# Editing a minibinder against a prolyl isomerase

How do you hold on to a surface that is both greasy and polar? Our site mixes aromatic rings, prolines and a leucine with charged side chains and exposed backbone. Covering nonpolar groups frees water, which is generally favorable, but covering polar groups has a cost unless something replaces the water they lose.

The target is a peptidyl-prolyl cis-trans isomerase from Mucilaginibacter, or possibly one domain of it.

Target sequence: MYYQVVKPGTGAAATINSTVTVNYRGKLLNGPPFDSANGYSSPLAALVRGWQIGVPHIKAGGNIVLFVPSALGYGGASLGPIPPNSVLIFDIDLTGVK

We begin with an 85-residue minibinder: SNVTVDDVATAIFQLQAESAEAFEKIIENFFKDDKEILREILEVFNGPGYPFKMRYMMLKKVLSRLSAGQLRRLYRILKEELAKQ

The predicted pose of the binder on its target:
Amino acid sequence: MYYQVVKPGTGAAATINSTVTVNYRGKLLNGPPFDSANGYSSPLAALVRGWQIGVPHIKAGGNIVLFVPSALGYGGASLGPIPPNSVLIFDIDLTGVK
Amino acid sequence: SNVTVDDVATAIFQLQAESAEAFEKIIENFFKDDKEILREILEVFNGPGYPFKMRYMMLKKVLSRLSAGQLRRLYRILKEELAKQ
């Protein structure tokens, strides 16, 4: 999986046991956005594998861009705006860690 | 060619991701006389932090209650707005 740390952040570090609060936009590698949210909060362990690997590279206040291969995303599933075997780009602002 | 629930759900997710404001205005106007369906659709995006896959399935369940005519008309409106974005 490829990622780019845009801002490392200065707050709490995220771990697999953390609940994270984020602003994010998800898009297809060469296509339109398929999802966007502000203030989205979830246990990191409940999110796709690419996020579990990627988000711990930054701290609260940080920003990271993830290039998630299908094996670390939704795999071969067809999910409306997400075709099977899609590579996904997530731009994630980590605003909080609990 | 018939418009499917998946076609409409895809267009809704794409528009909401491009412009939540445009999405909400369209959905509020289209369902102005069916507040229950309106509430259910908005809950998909404004409710608890459900993962994408769950939200996609929730939206399909709501849209499955629409007539074929409603699906075609809604799809046309969504696609026209997406073309402006």

Every structure and binding effect you will see is computed, and none is measured. Each variant is made from the best design so far and compared with it.

## F52L

The predicted change in binding for F52L is a large decrease. The binder's F52, on helix 4, nestles among the target's F34, D35, Y74, L79, P81 and I82. With leucine, the binder cannot be placed reliably. Leucine is also greasy, so I infer that the ring's size and flat shape matter. We keep F52.

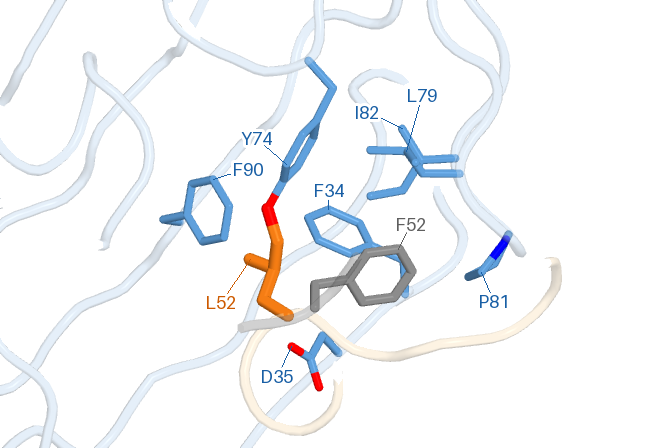
F52L near target F34, Y74, L79, P81 and I82, with the old side chain gray, the new one orange and target residues blue. Only one of the repeated predictions is pictured each time, with dashes for its possible hydrogen bonds; only those that persist from model to model count as bonds in the text.

## G49Y

The modelled effect of G49Y is reduced engagement with the target. The binder's G49 lies in a loop, where its backbone hydrogen-bonds to target Y40. With tyrosine, the arrangement of the complex is uncertain. Perhaps the loop needs glycine's flexibility, or lacks room for a ring. Glycine stays.

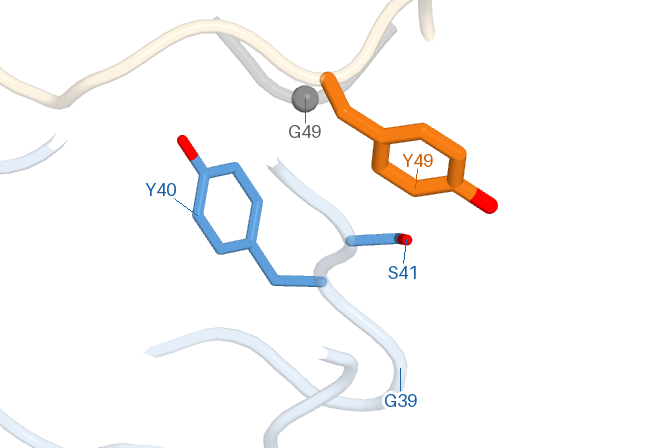
G49Y beside target G39, Y40 and S41.

## R55G

What R55G does, basically, is cut predicted binding sharply. From helix 4, the binder's R55 hydrogen-bonds to target Y24 and forms a salt bridge with target D35. Glycine can do neither, and may also loosen the helix. No dependable complex emerges, and we keep arginine.

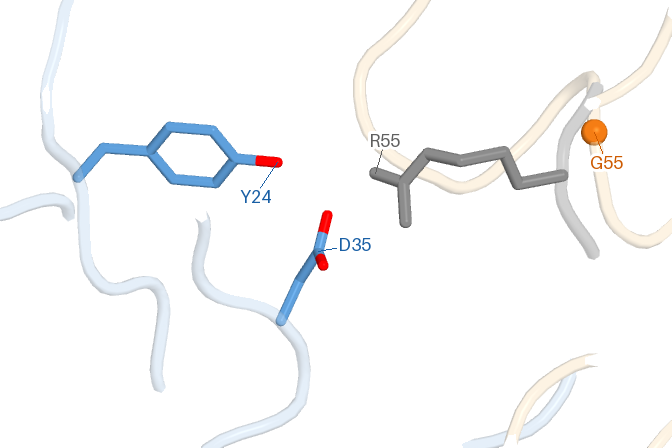
R55G with target Y24 and D35.

## F13L

After F13L, the binder is expected to hold the target more loosely. Its F13, on helix 1, rests against target P81, and the leucine variant has no trustworthy placement. Aromatic faces pair well with proline rings, which may be what leucine lacks. F13 stays.

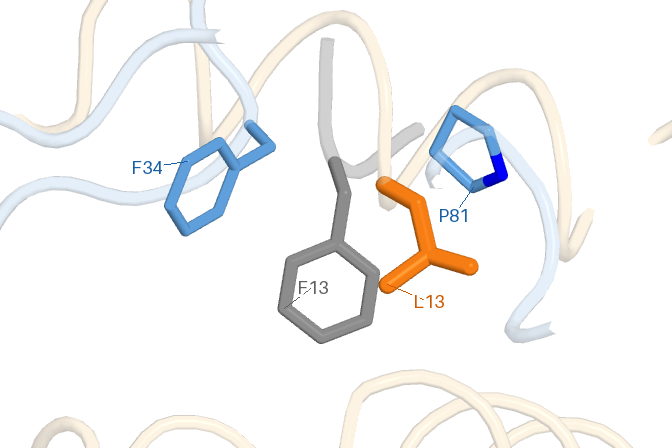
F13L near target F34 and P81.

## K53V

Incorporating K53V boosts predicted affinity. The lysine on binder helix 4 lies against target L79, whereas valine meets target Y74. A compact nonpolar group plausibly suits these neighbors better than a long, charged one. We carry V53 forward, even though binder A17 loses its backbone hydrogen bond to target R25.

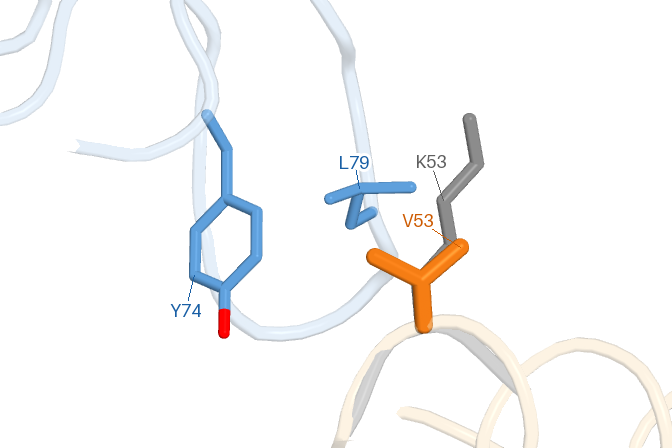
K53V with target Y74 and L79.

## E18Y

Judged against the best design so far, E18Y improves predicted binding. In that design, E18 on binder helix 1 makes a salt bridge with target R25 and touches P33. Tyrosine gives up the bridge but covers both target P32 and P33, and binder A17 regains its bond to R25. Laying a ring on prolines seems worth more here than the charge pair. We keep Y18.

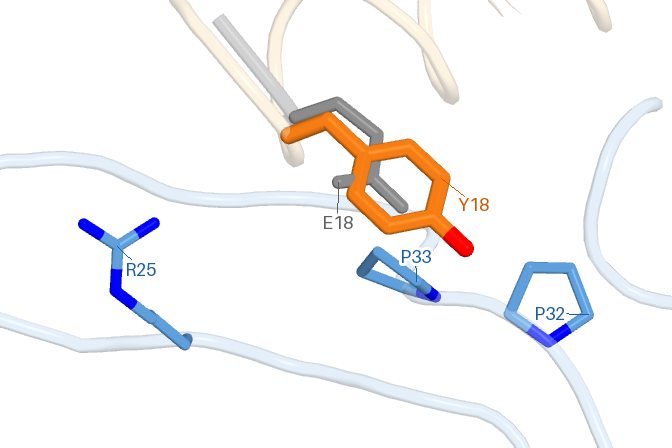
E18Y with target R25, P32 and P33.

## P51G

For P51G, the computed change in binding is a decrease. Either residue in this binder loop only grazes target Y40, so look at what happens elsewhere. Binder A17 loses contact with target F34, and binder V53 with target L79. Proline's rigidity may help position the surrounding interface, and we retain it.

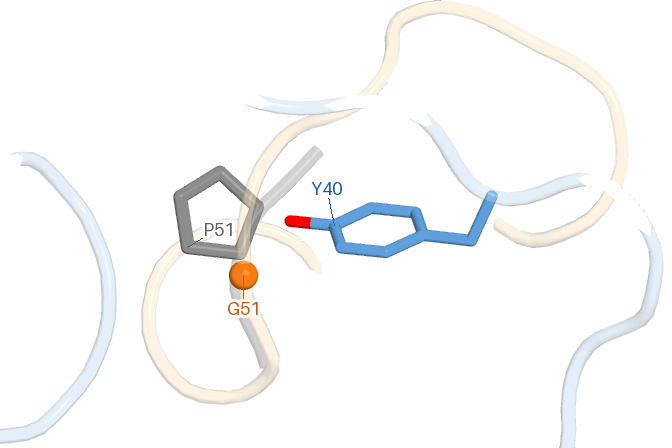
P51G near target Y40.

## A20F

With A20F, predicted engagement improves. Yet neither residue, on binder helix 2, makes a lasting contact with the target, and binder A17 comes away from target F34. The contacts do not explain this gain. F20 goes forward.

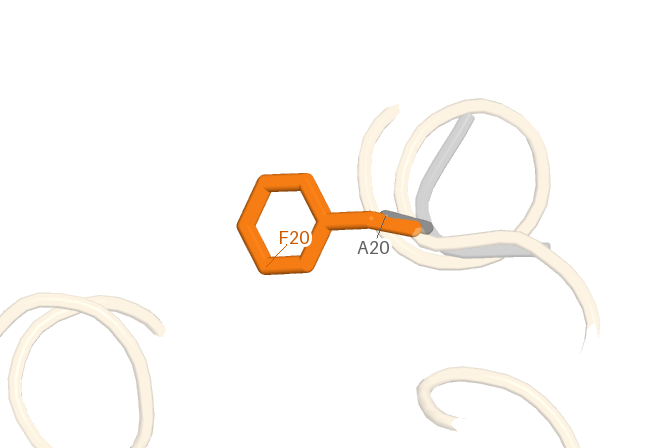
A20F, with no target residue close enough to be drawn.

## Q16R+Y50K

What Q16R+Y50K does is boost predicted binding. On binder helix 1, arginine keeps glutamine's hydrogen bond to the backbone of target S36. In the loop, lysine keeps tyrosine's backbone bond to target Y40.

Around them, binder A17 returns to target F34 and binder F20 reaches S36, while binder G49 loses its bond to Y40 and binder Y56 leaves target P81. The interface may be settling differently, but we cannot credit either edit alone. We keep both.

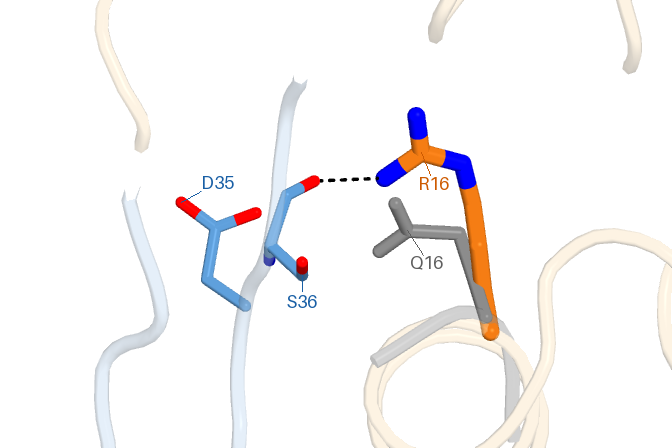
Q16R with target D35 and S36.

## D6E+G47N+M57K

After D6E+G47N+M57K, the binder is predicted to hold on more tightly. These positions lie on its helix 1, a loop and helix 4, respectively, and none touches the target consistently before or after. An effect on the binder's own fold is possible, but the contacts offer no explanation and single out no edit. All three go forward.

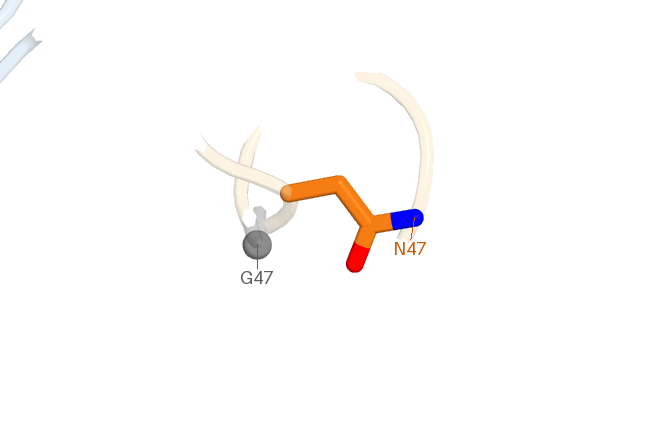
G47N, with no target residue near enough to show.

## Y18K+K50F+F52R

Incorporating Y18K+K50F+F52R greatly reduces predicted affinity. Beforehand, binder Y18 covers target P33, binder K50 bonds through its backbone to target Y40, and binder F52 fills its largely nonpolar niche. Afterward, we have no reliable complex to inspect. Given F52L, I suspect the charged arginine replacing that ring, but the edits cannot be separated. We keep none.

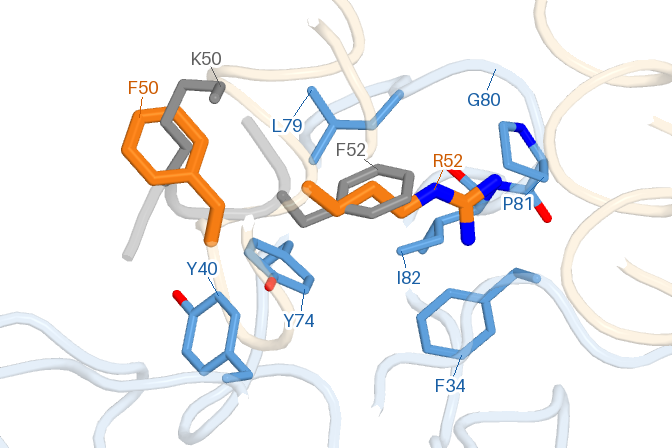
F52R and K50F, with the variant laid onto the earlier design's pose, near target F34, Y40, Y74, L79, P81 and I82.

## Y56F

Against the best design so far, Y56F greatly diminishes predicted binding. Y56, on binder helix 4, lies along target L79 and G80 and hydrogen-bonds to the backbone of G80. Phenylalanine keeps the packing and adds target P81, but has no hydroxyl to make the bond.

Binder E6 now touches G80 and bonds to its backbone, while binder F13 leaves P81. I infer that tyrosine's hydroxyl matters and that E6 is a poor substitute. Y56 stays.

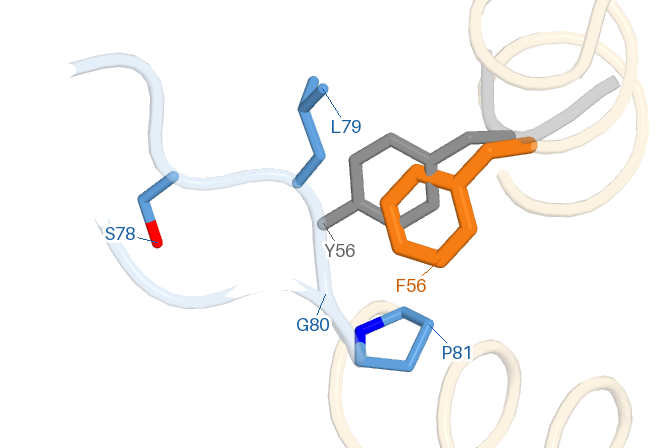
Y56F with target S78, L79, G80 and P81.

## Y56N

The predicted change for Y56N is a large drop in binding. Asparagine is polar but short, so it only brushes target L79 and G80, and tyrosine's hydrogen bond disappears. Binder E6 again bonds to the G80 backbone without making up the loss. Polarity without reach seems insufficient, and we keep tyrosine.

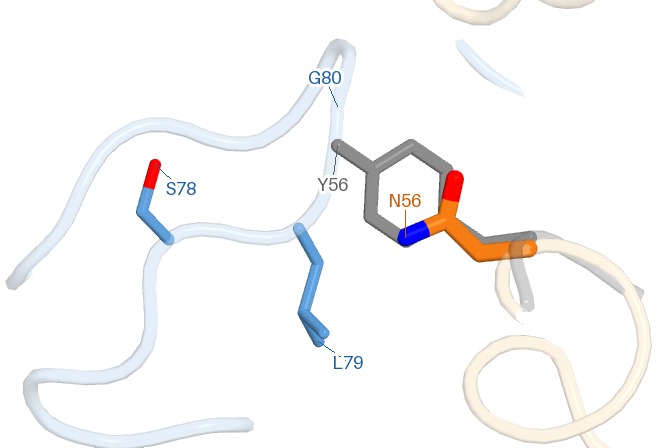
Y56N with target S78, L79 and G80.

## F20T+R55H

Under F20T+R55H, modelled engagement is much reduced. The edits replace the binder ring that touches target S36 and the arginine that engages target Y24 and D35, and the binder's placement becomes uncertain. Histidine is shorter than arginine and usually neutral, so a lost salt bridge would fit what we saw with R55G. F20T may contribute too. Both are dropped.

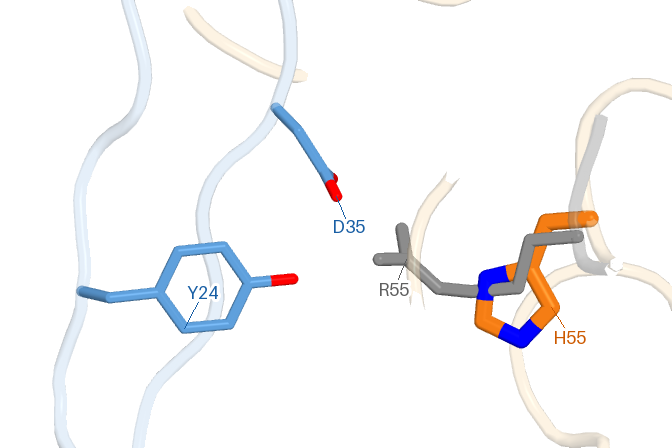
R55H with target Y24 and D35.

## Y56Q

What Y56Q does is weaken predicted binding severely. Glutamine reaches target L79 but neither lies against G80 nor bonds to it. Once again, binder E6 takes up a bond to that backbone. Together, the substitutions here suggest that the position needs both a ring for packing and a precisely placed hydroxyl. We retain Y56.

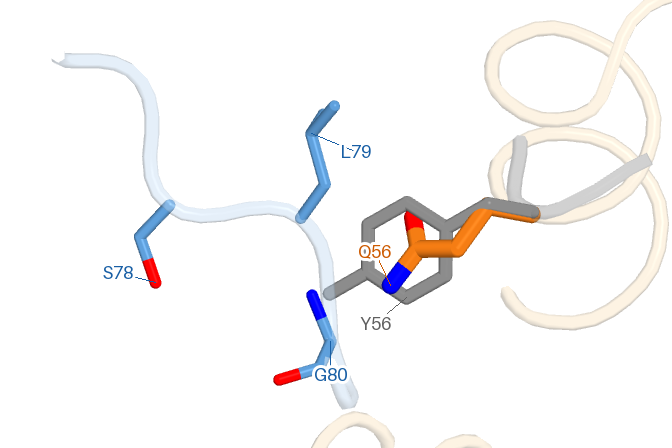
Y56Q with target S78, L79 and G80.

## F13H+F20W

After F13H+F20W, the binder's predicted grip is looser. Histidine still meets target P81, but tryptophan loses phenylalanine's contact with target S36. Binder R16 gains a salt bridge with target D35, which is not enough. The more polar ring at 13 or the bulkier one at 20 could be responsible, and we keep both phenylalanines.

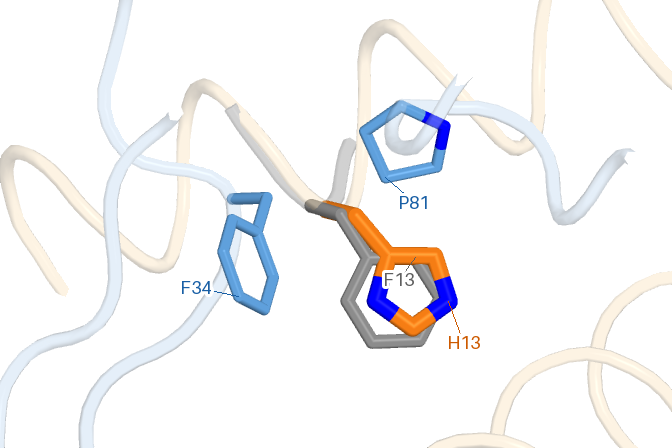
F13H near target F34 and P81.

## Q14K

Incorporating Q14K lowers expected affinity. The glutamine on binder helix 1 only skims target P32, P33 and P81, whereas lysine settles against P81. A charge may be unwelcome among these prolines, though the contacts do not establish that. Q14 stays.

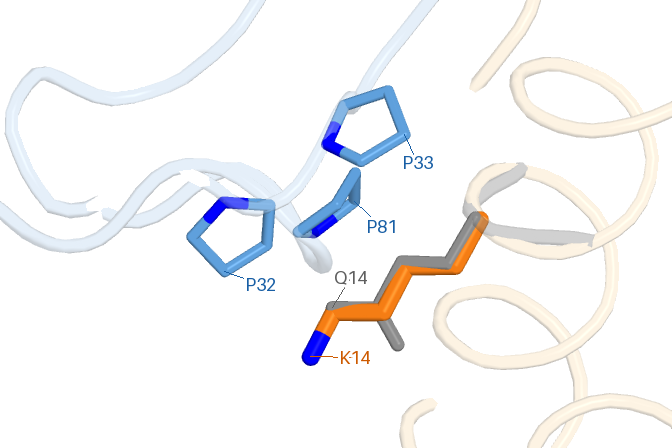
Q14K with target P32, P33 and P81.

## What this target wants

The best design overall combines D6E+Q16R+E18Y+A20F+G47N+Y50K+K53V+M57K. It is predicted to bind far better than the start, with a confidently modelled interface.

Final sequence: SNVTVEDVATAIFQLRAYSFEAFEKIIENFFKDDKEILREILEVFNNPGKPFVMRYKMLKKVLSRLSAGQLRRLYRILKEELAKQ

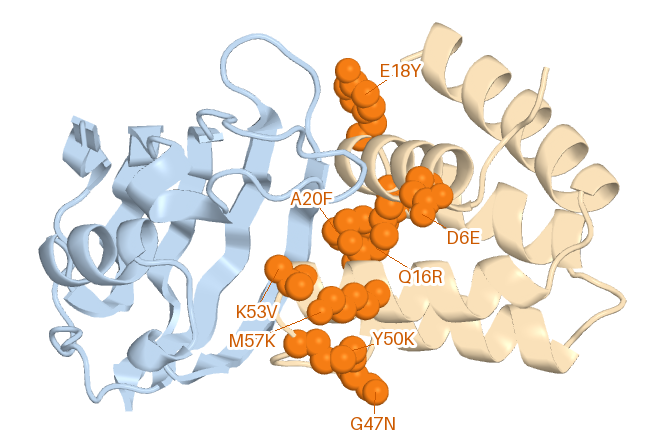
The final complex, with the target pale blue, the binder pale orange and side chains that differ from the start as orange spheres.

So what do the predictions favor? On binder helix 4, they favor phenylalanine at 52 in the niche around target F34, L79, P81 and I82, and a small nonpolar valine at 53 beside target Y74 and L79. They favor arginine at 55 for target Y24 and D35, and tyrosine at 56 to cover target L79 while bonding to the G80 backbone.

On binder helix 1, they favor aromatic rings against the target's prolines, with F13 on P81 and Y18 on P33. Binder T10 and A17 add packing, though neither was varied. Binder R16 and F20 meet target S36, but their benefit is less clearly explained. In the binder's loop, glycine at 49 and proline at 51 are preferred, with the backbone at 49 and 50 bonding to target S41 and Y40.

The predictions argue against swapping the rings at 13 and 52 for leucine, removing the arginine at 55, losing the ring or hydroxyl at 56, and putting lysine at 14. Those are the preferences I would take to the bench to test.